Scientist: The target is a type II toxin-antitoxin system VapC family toxin from Geminicoccus.

Target sequence: MMYLLDTNVISELMKPMPDDNVRLWVMSTNSSQLFISVISLAEMVFGVERLPLGRRRTVLAAKLDDIRQRIFRANILGFGEDAAIRCGEIWALAQGKGRPPSLADAQIAATASVHSMTVATRDIDDFAAFGVPLVNPFDPKASA

Starting minibinder: MDIFEEILRALLEFYRRTGNRPAVMLMAMWATDAIFDDDDDDDDDDYYYDFYRSLMDRLEELME

Structure prediction before any mutation:
């Protein structure tokens, strides 16, 4: 099973004390099963760049560099033409189902779709309309 | 054995058993945060960065 981590899961892993269920879930996966999208990378870089200069920003920048260069390396997925087409399709389909989904969530779901991956996210409801497989690592049943 | 070597040994044992490189490196990140309390009081930032950087470098070297 291959997983594309949504930004909220990546953010949790960078916290000093991540949720116990999320830690267990990551520790129970195979090393080649975890991927991140360049969309989430952009969101993470934005989150660091908007922080004032200081220790917290410096620590998070160092962690994000290691996320990029040591931890996920070749498992960082670009956003190509196939994903862009899939994104437009699933974003339009989801738009009529109550709240419009964000473009970033549609891009992440489309990236997962073209790679046949399951999206790992805290916010199952935000992705429900895209028709991609989902898992919530914050749910204790995800590690079962 | 000092705390650095204890953590390194435990992480390498986990890696030997599972092959889960991403999890090992994240666990090193979490262990460093746990040691230094991450509260910004009178702690010296240099000790945090030296420990963190050394642990990550040693793990990457030894998992190669």
């Amino acid at each position: 099973m291959m997983y594309l981590l949504d930004t909220n899961v990546i953010s949790e892993l960078m916290k000093p004390m991540p949720d116990d269920n999320v830690r267990l879930w990551v520790m129970s996966t195979n090393s080649s099963q975890l991927f991140i999208s360049v969309i989430s990378l952009a969101e993470m870089v934005f989150g660091v760049e908007r922080l004032p200069l200081g220790r917290r920003r410096t620590v998070l920048a160092a962690k994000l560099d290691d996320i990029r260069q040591r931890i996920f390396r070749a498992n960082i997925l670009g956003f190509g033409e196939d994903a862009a087409i899939r994104c437009g399709e699933i974003w339009a389909l989801a738009q009529g189902k109550g709240r419009p989904p964000s473009l970033a969530d549609a891009q992440i779901a489309a990236t997962a779709s073209v790679h046949s991956m399951t999206v790992a996210t805290r916010d199952i409801d935000d992705f429900a309309a895209f028709g991609v497989p989902l898992v919530n690592p914050f749910d204790p049943k995800a590690s079962a | 054995m000092d705390i650095f070597e204890e953590i390194l040994r435990a992480l390498l044992e986990f890696y030997r058993r599972t092959g889960n490189r991403p999890a090992v490196m994240l666990m090193a990140m979490w262990a460093t945060d746990a040691i230094f309390d991450d509260d910004d009081d009178d702690d010296d930032d240099d000790y945090y960065y030296d420990f963190y950087r050394s642990l990550m470098d040693r793990l990457e070297e030894l998992m190669e």

Nothing here is measured; all structures and outcomes are computed predictions.

Is there any binding penalty from Gly19Asp + Tyr52Phe + Glu64Gln in the binder?

Colleague: Yes, a penalty is predicted, so the starting design remains the template. In the binder's third helix, Phe52 still lies against target Asp66 but lacks the hydroxyl that hydrogen-bonded to it. Loop residue 19 keeps its backbone bond to target Ser31, while residue 64 loses a marginal contact with target Arg73. The missing hydroxyl is a plausible cause, though not an isolated one.

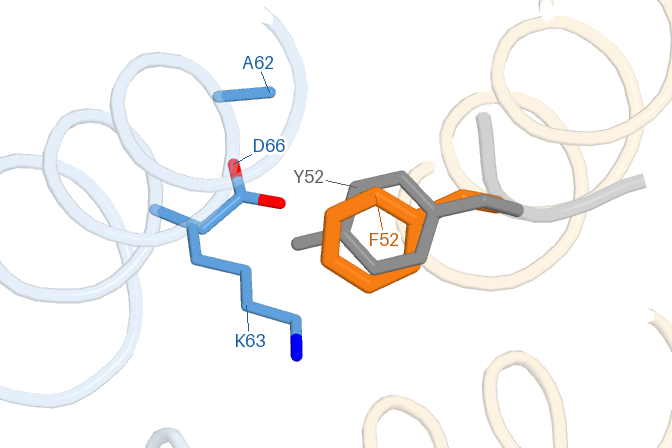
Tyr52Phe near target Ala62, Lys63 and Asp66, with the old side chain gray, the new one orange and target residues blue. Dashes in these pictures mark polar contacts in a single prediction; the text counts only contacts that most of the models share.

Scientist: Does Met25Phe gain or lose affinity compared with the template?

Colleague: It gains predicted affinity and becomes the template. Both side chains reach from the second helix to target Arg70 and Ile71. With the partners unchanged, I infer that the rigid ring fits this greasy patch better than flexible methionine does.

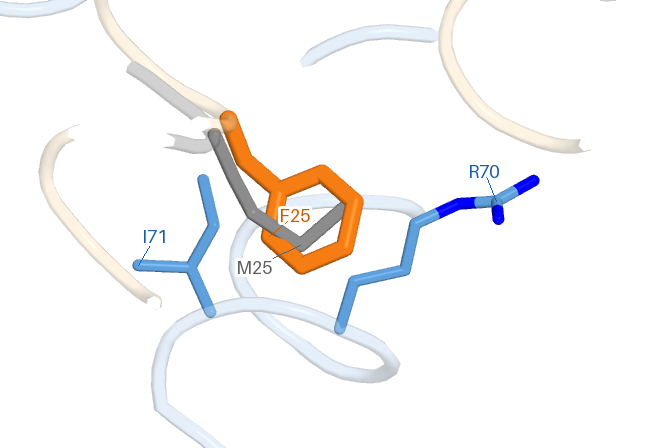
Met25Phe beside target Arg70 and Ile71.

Scientist: Is Asp45Leu expected to keep, gain or lose binding?

Colleague: It is likely to keep it, and the template stands. Aspartate in the third helix rests against target Arg55; leucine does too, and also reaches target Thr58. The extra packing may just offset giving up a negative charge near an arginine.

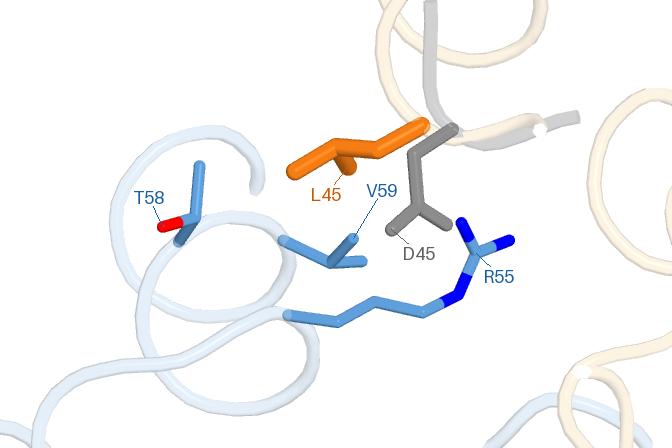
Asp45Leu with target Arg55, Thr58 and Val59.

Scientist: Would you expect Leu26Phe + Asp42Glu + Tyr49Leu to help the binder engage the target?

Colleague: Yes, it should help, and all three carry forward. In the second helix, Phe26 keeps leucine's contacts with target Leu13 and Ile71 and adds Ile67, suggesting that it fills a hydrophobic hollow more fully. Residue 42 only grazes target Arg55 either way, and Leu49 gives up most of tyrosine's packing on target Thr58 and Val59. Phe26 looks the likeliest contributor, but the candidate doesn't separate them.

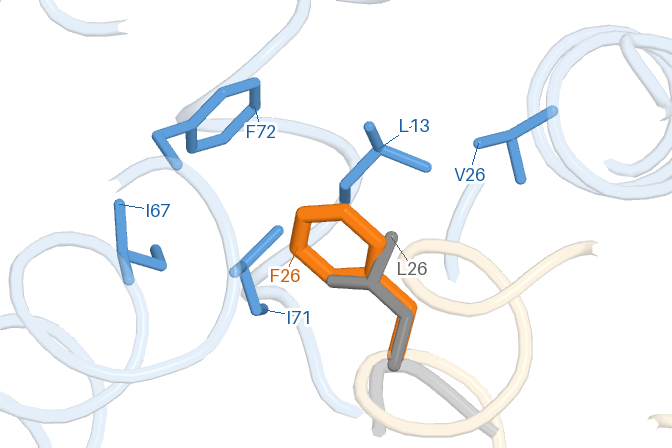
Leu26Phe among target Leu13, Val26, Ile67, Ile71 and Phe72.

Scientist: Does Pro22Ala + Asp41Gly + Asp45Leu carry a binding penalty?

Colleague: No, the prediction is a bonus, making this the template. Early in the second helix, Pro22 leans on target Ile71; alanine, which has the amide hydrogen proline lacks, instead makes a backbone hydrogen bond to target Ser31. Binder Asn20 and Arg21 also bond to that serine. Loop residue 41, previously unengaged, forms a backbone bond to target Arg55 as glycine. Leu45 trades a salt bridge with Arg55 for packing on target Thr58, while binder Asp44 picks up a bridge to that arginine. Leu45 alone changes little, so the other substitutions or the combination probably matter.

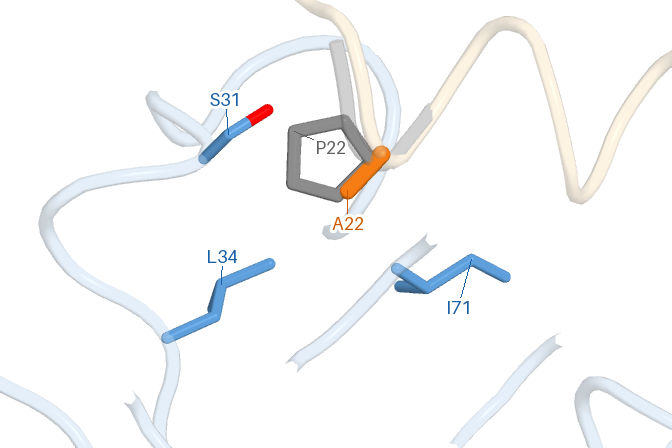
Pro22Ala near target Ser31, Leu34 and Ile71.

Scientist: Explain whether Tyr48Trp gains or loses affinity.

Colleague: Neither; predicted affinity is conserved, and Tyr48 stays. The larger ring on the third helix keeps the contact with target Val59 and extends to Lys63. Evidently there is room, but more contact needn't mean a better design.

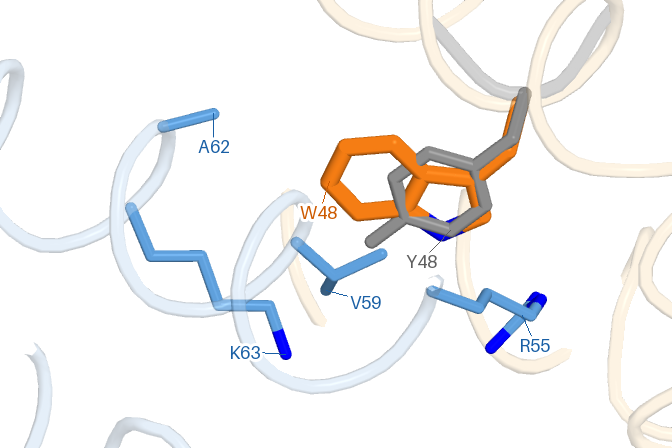
Tyr48Trp with target Arg55, Val59, Ala62 and Lys63.

Scientist: Should Arg21Gln + Asp33Trp + Gly41Lys keep, gain or lose binding?

Colleague: It is likely to lose binding, so it is set aside. Gln21 drops arginine's hydrogen bond to the backbone of target Arg70. In the second helix, Trp33 packs against target Pro16, Val59 and Lys63 but forfeits aspartate's salt bridge to that lysine. Lys41 loses the backbone bond to target Arg55, and binder Asp44 loses its bridge there too. The added packing apparently can't repay these polar losses.

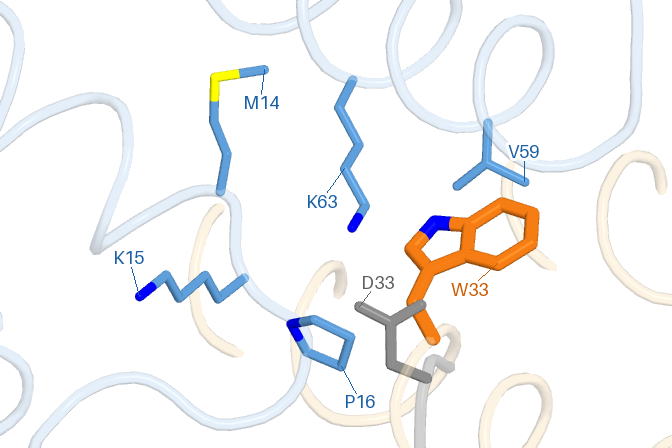
Asp33Trp near target Pro16, Val59 and Lys63.

Scientist: Would Trp30Glu + Leu45Asn + Tyr52Glu help engagement?

Colleague: No, it should hinder it, and the template is unchanged. From the second helix, Trp30 nestles among target Leu13, Pro18, Arg23 and Val26 and hydrogen-bonds to the Leu13 backbone. Glutamate gains a salt bridge to Arg23 but abandons Leu13 and Val26. Asn45 keeps leucine's partners, while Glu52 replaces a hydrogen bond to target Asp66 with a nearby like charge. Lost burial and repulsion could both contribute.

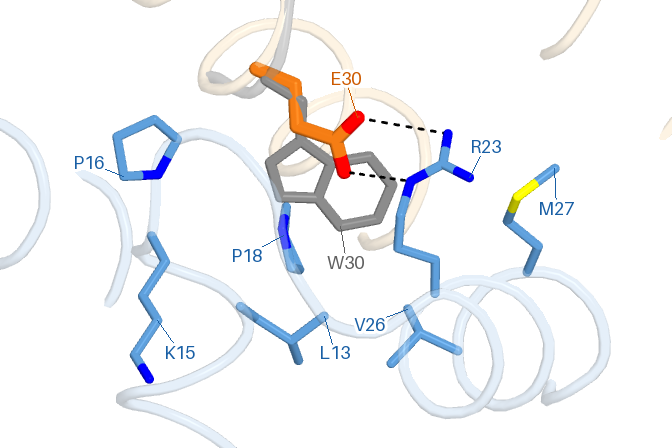
Trp30Glu among target Leu13, Pro18, Arg23 and Val26.

Scientist: Any binding penalty from Arg21Tyr?

Colleague: None is predicted, and no bonus either, so arginine stays. At the start of the second helix, tyrosine loses the bond to the backbone of target Arg70, but it packs on target Ser31 and Arg73 and removes a positive charge from beside the latter. Those effects may cancel.

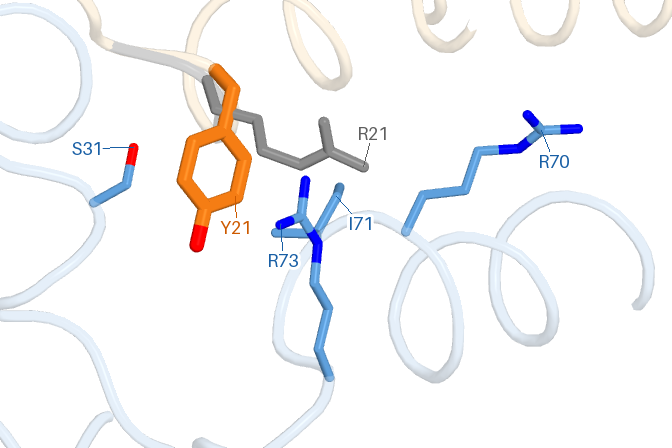
Arg21Tyr with target Ser31, Arg70, Ile71 and Arg73.

Scientist: Does affinity rise or fall with Glu60Asn?

Colleague: Neither, by the prediction, and the template keeps Glu60. Late in the third helix, asparagine still touches target Arg70 but cannot form glutamate's salt bridge. That bridge seems dispensable, perhaps because binder Asp57 also pairs with Arg70.

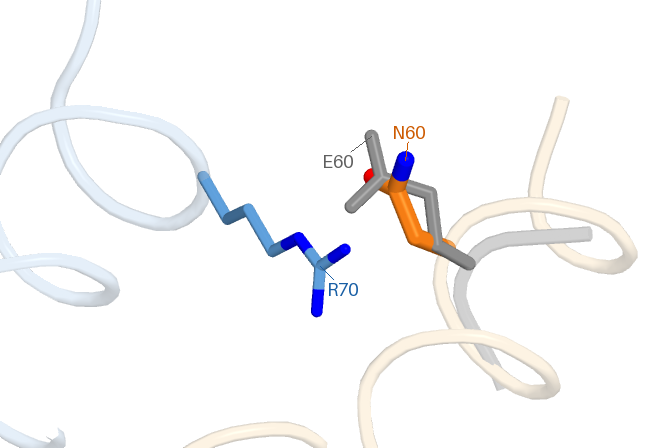
Glu60Asn beside target Arg70.

Scientist: What is expected of Ala22Val + Ala23Val + Met29Gly: binding kept, gained or lost?

Colleague: Likely lost, so none of these second-helix substitutions carries forward. Val22 adds contacts with target Leu34 and Ile71, and Val23 with target Val26, yet binder Asn20 loses its bonds to the backbone of target Val26 and Met27. Gly29 gives up most of methionine's contact with target Lys63. The valines may crowd a close fit, and both valine and glycine suit helices less well than the residues they replace.

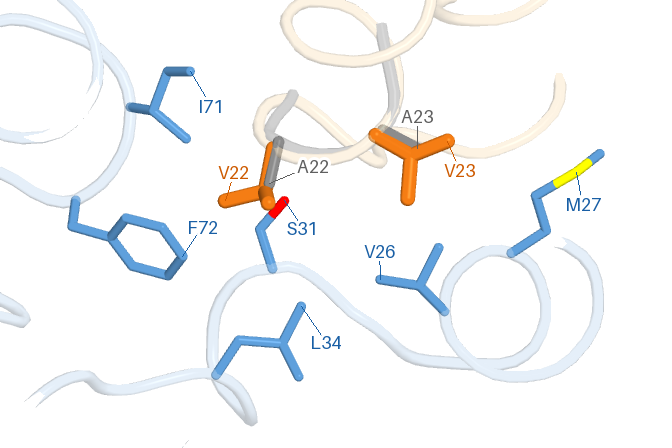
Ala22Val and Ala23Val near target Val26, Met27, Ser31, Leu34 and Ile71.

Scientist: Would you expect Met27Ile + Asp33Tyr + Tyr48Gln to help?

Colleague: No, it should hinder engagement severely, and the template stands. Binder residue 27, in the second helix, still meets the target's own Met27. Tyr33 stays against target Pro16 but has no salt bridge to Lys63. Gln48 leaves target Val59 to hydrogen-bond with Arg55, and binder Asp44 loses its bridge to that arginine. Losing both a charge pair at 33 and aromatic packing at 48 may explain it, though their shares are unknown.

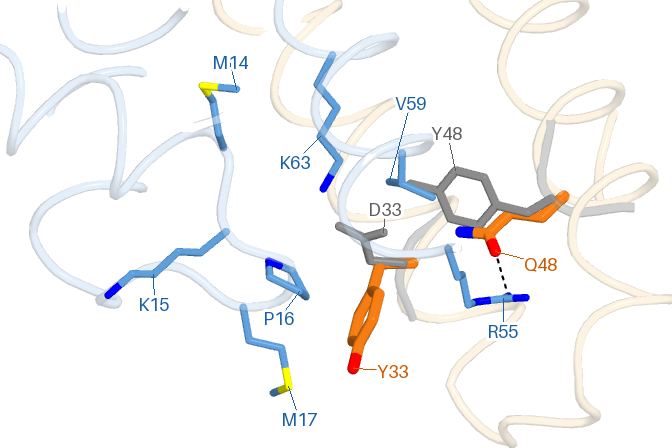
Asp33Tyr and Tyr48Gln with target Pro16, Arg55, Val59 and Lys63.

Scientist: Is there a binding cost to Glu42Pro?

Colleague: No predicted cost or benefit, so Glu42 remains. Glutamate only brushes target Arg55, and proline makes no lasting contact. The position opens the third helix, where proline is usually easy to accommodate.

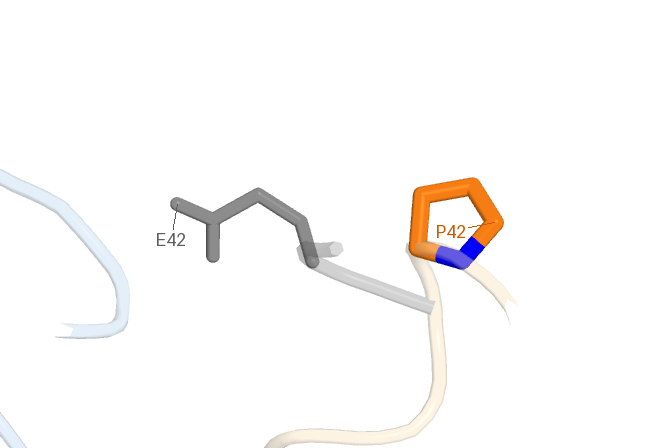
Glu42Pro, with the old binder laid onto the new pose and no target residue close enough to draw.

Scientist: Does Phe25Leu + Asp44Ser + Arg58Gln gain or lose affinity?

Colleague: Neither; modelled affinity holds, as does the template. Leu25 packs on target Arg70 and Ile71 just as phenylalanine does, suggesting that a well-fitting hydrophobic group needn't be aromatic here. In the third helix, Ser44 gives up the salt bridge to target Arg55, while residue 58 stays clear of the target in both forms.

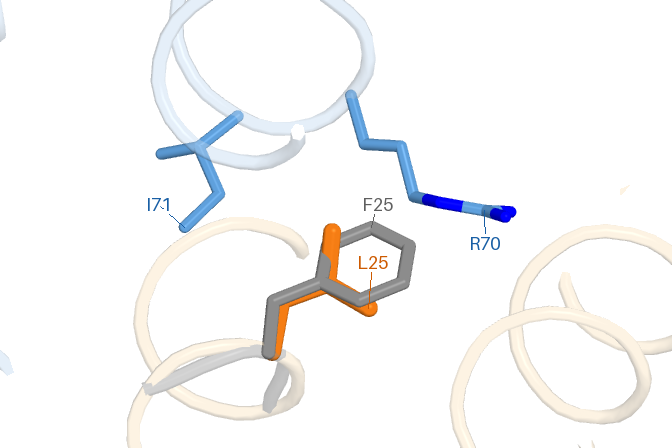
Phe25Leu beside target Arg70 and Ile71.

Scientist: Should binding be kept, gained or lost with Ala10Gly + Asp37Ala + Asp40Pro?

Colleague: It is likely to be kept, with no change of template. Residue 10 in the first helix and residue 40 in the acidic loop have no stable target contact before or after. Ala37, in the same loop, loses only a glancing touch on target Arg55, so little at the interface changes.

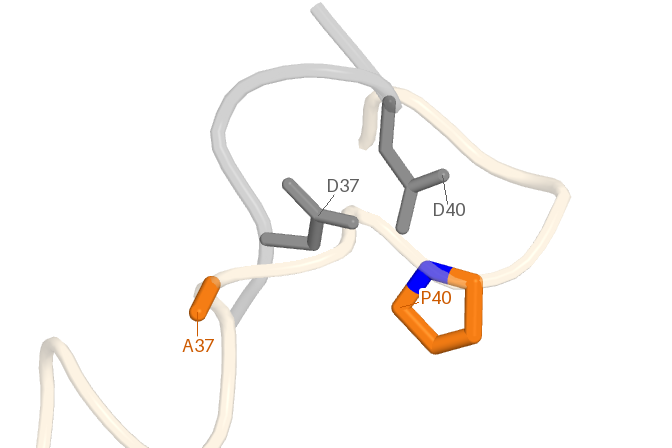
Asp37Ala and Asp40Pro, with no target residue close enough to draw.

Scientist: Would Asp37Tyr help the binder engage?

Colleague: No, predicted engagement seems unaffected, so Asp37 stays. The ring finds no lasting partner where aspartate grazed target Arg55. Binder Asp44 also loses its bridge to Arg55, another sign that this pair is expendable.

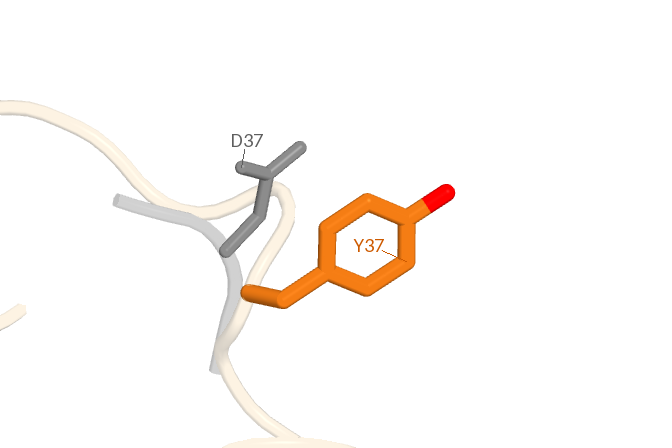
Asp37Tyr, with no target residue close enough to draw.

Scientist: Any binding penalty from Arg21Tyr + Phe25Glu + Tyr52His?

Colleague: Yes, a large predicted penalty, so the template stays. Tyr21 again loses the bond to target Arg70, and here its Arg73 contact too, but alone it is tolerated, which points toward the other substitutions. Glu25 keeps the same neighbors yet puts a charge against hydrophobic target Ile71, without forming a salt bridge to Arg70. His52 retains the hydrogen bond to target Asp66 but loses contact with Ala62. I suspect the charge at 25 most, though it isn't isolated.

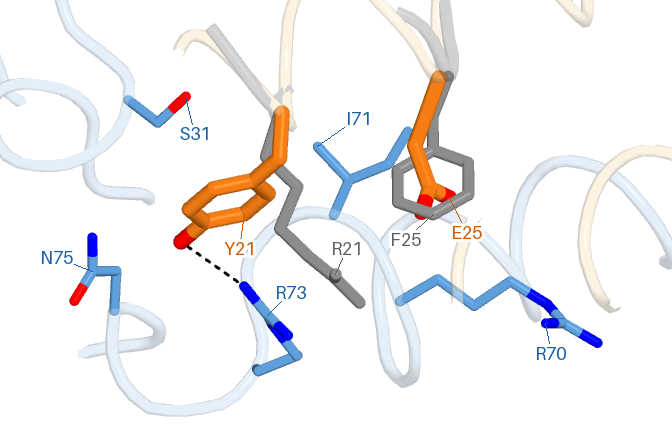
Arg21Tyr and Phe25Glu near target Ser31, Arg70, Ile71 and Arg73.

Scientist: How does the affinity of Phe14Tyr + Asp44Ser + Arg53His compare with the template's?

Colleague: It is predicted to be about the same, and the candidate isn't adopted. In the first helix, Tyr14 keeps the packing on target Met27 and adds a hydrogen bond to its backbone. Ser44 loses the bridge to target Arg55, and His53, previously out of contact in the third helix, just reaches target Ala62. The new bond brings no evident net gain.

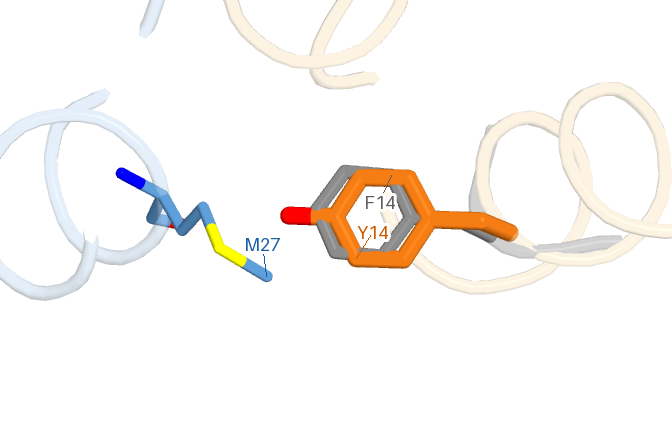
Phe14Tyr beside target Met27.

Scientist: Which design is best overall?

Colleague: The template carrying Pro22Ala + Met25Phe + Leu26Phe + Asp41Gly + Asp42Glu + Asp45Leu + Tyr49Leu. It is predicted to bind far better than the start, with a confidently modelled interface.

Final sequence: MDIFEEILRALLEFYRRTGNRAAVFFMAMWATDAIFDDDDGEDDLDYYLDFYRSLMDRLEELME

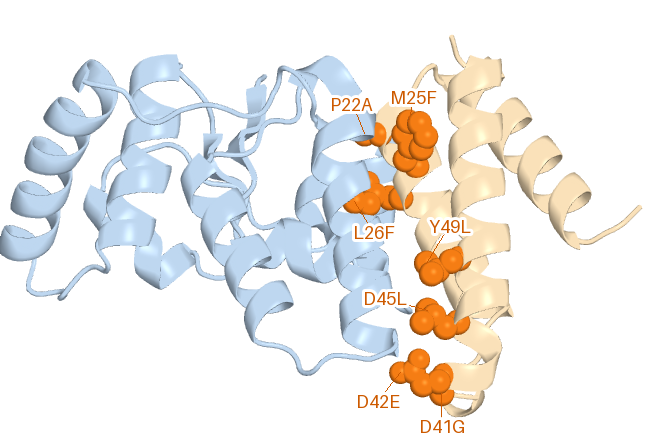
The final complex, with the target pale blue, the binder pale orange and side chains that differ from the start as orange spheres.

Scientist: What does this target want from a binder?

Colleague: The predictions favor a hydrophobic second helix: phenylalanine or perhaps leucine at 25 against target Arg70 and Ile71, phenylalanine at 26 against target Leu13, Ile67 and Ile71, and tryptophan at 30 by target Leu13, Pro18 and Arg23. Small residues at binder 22 and 23 appear to let Asn20 and the nearby backbone hydrogen-bond along the target's stretch from Val26 to Ser31.

Around that core, they favor binder Asp33 paired with target Lys63, an aromatic at 48 on target Val59, Tyr52 bonding to target Asp66, and Gly41 with Leu45 near target Arg55. Binder positions 37, 42 and 60, and probably 44, are more forgiving.

They disfavor negative charge at 25, 30 or 52, bulky replacements for Asp33, and valines at 22 and 23 alongside glycine at 29. Those warnings all come from combined substitutions, so blame on any single position remains an inference.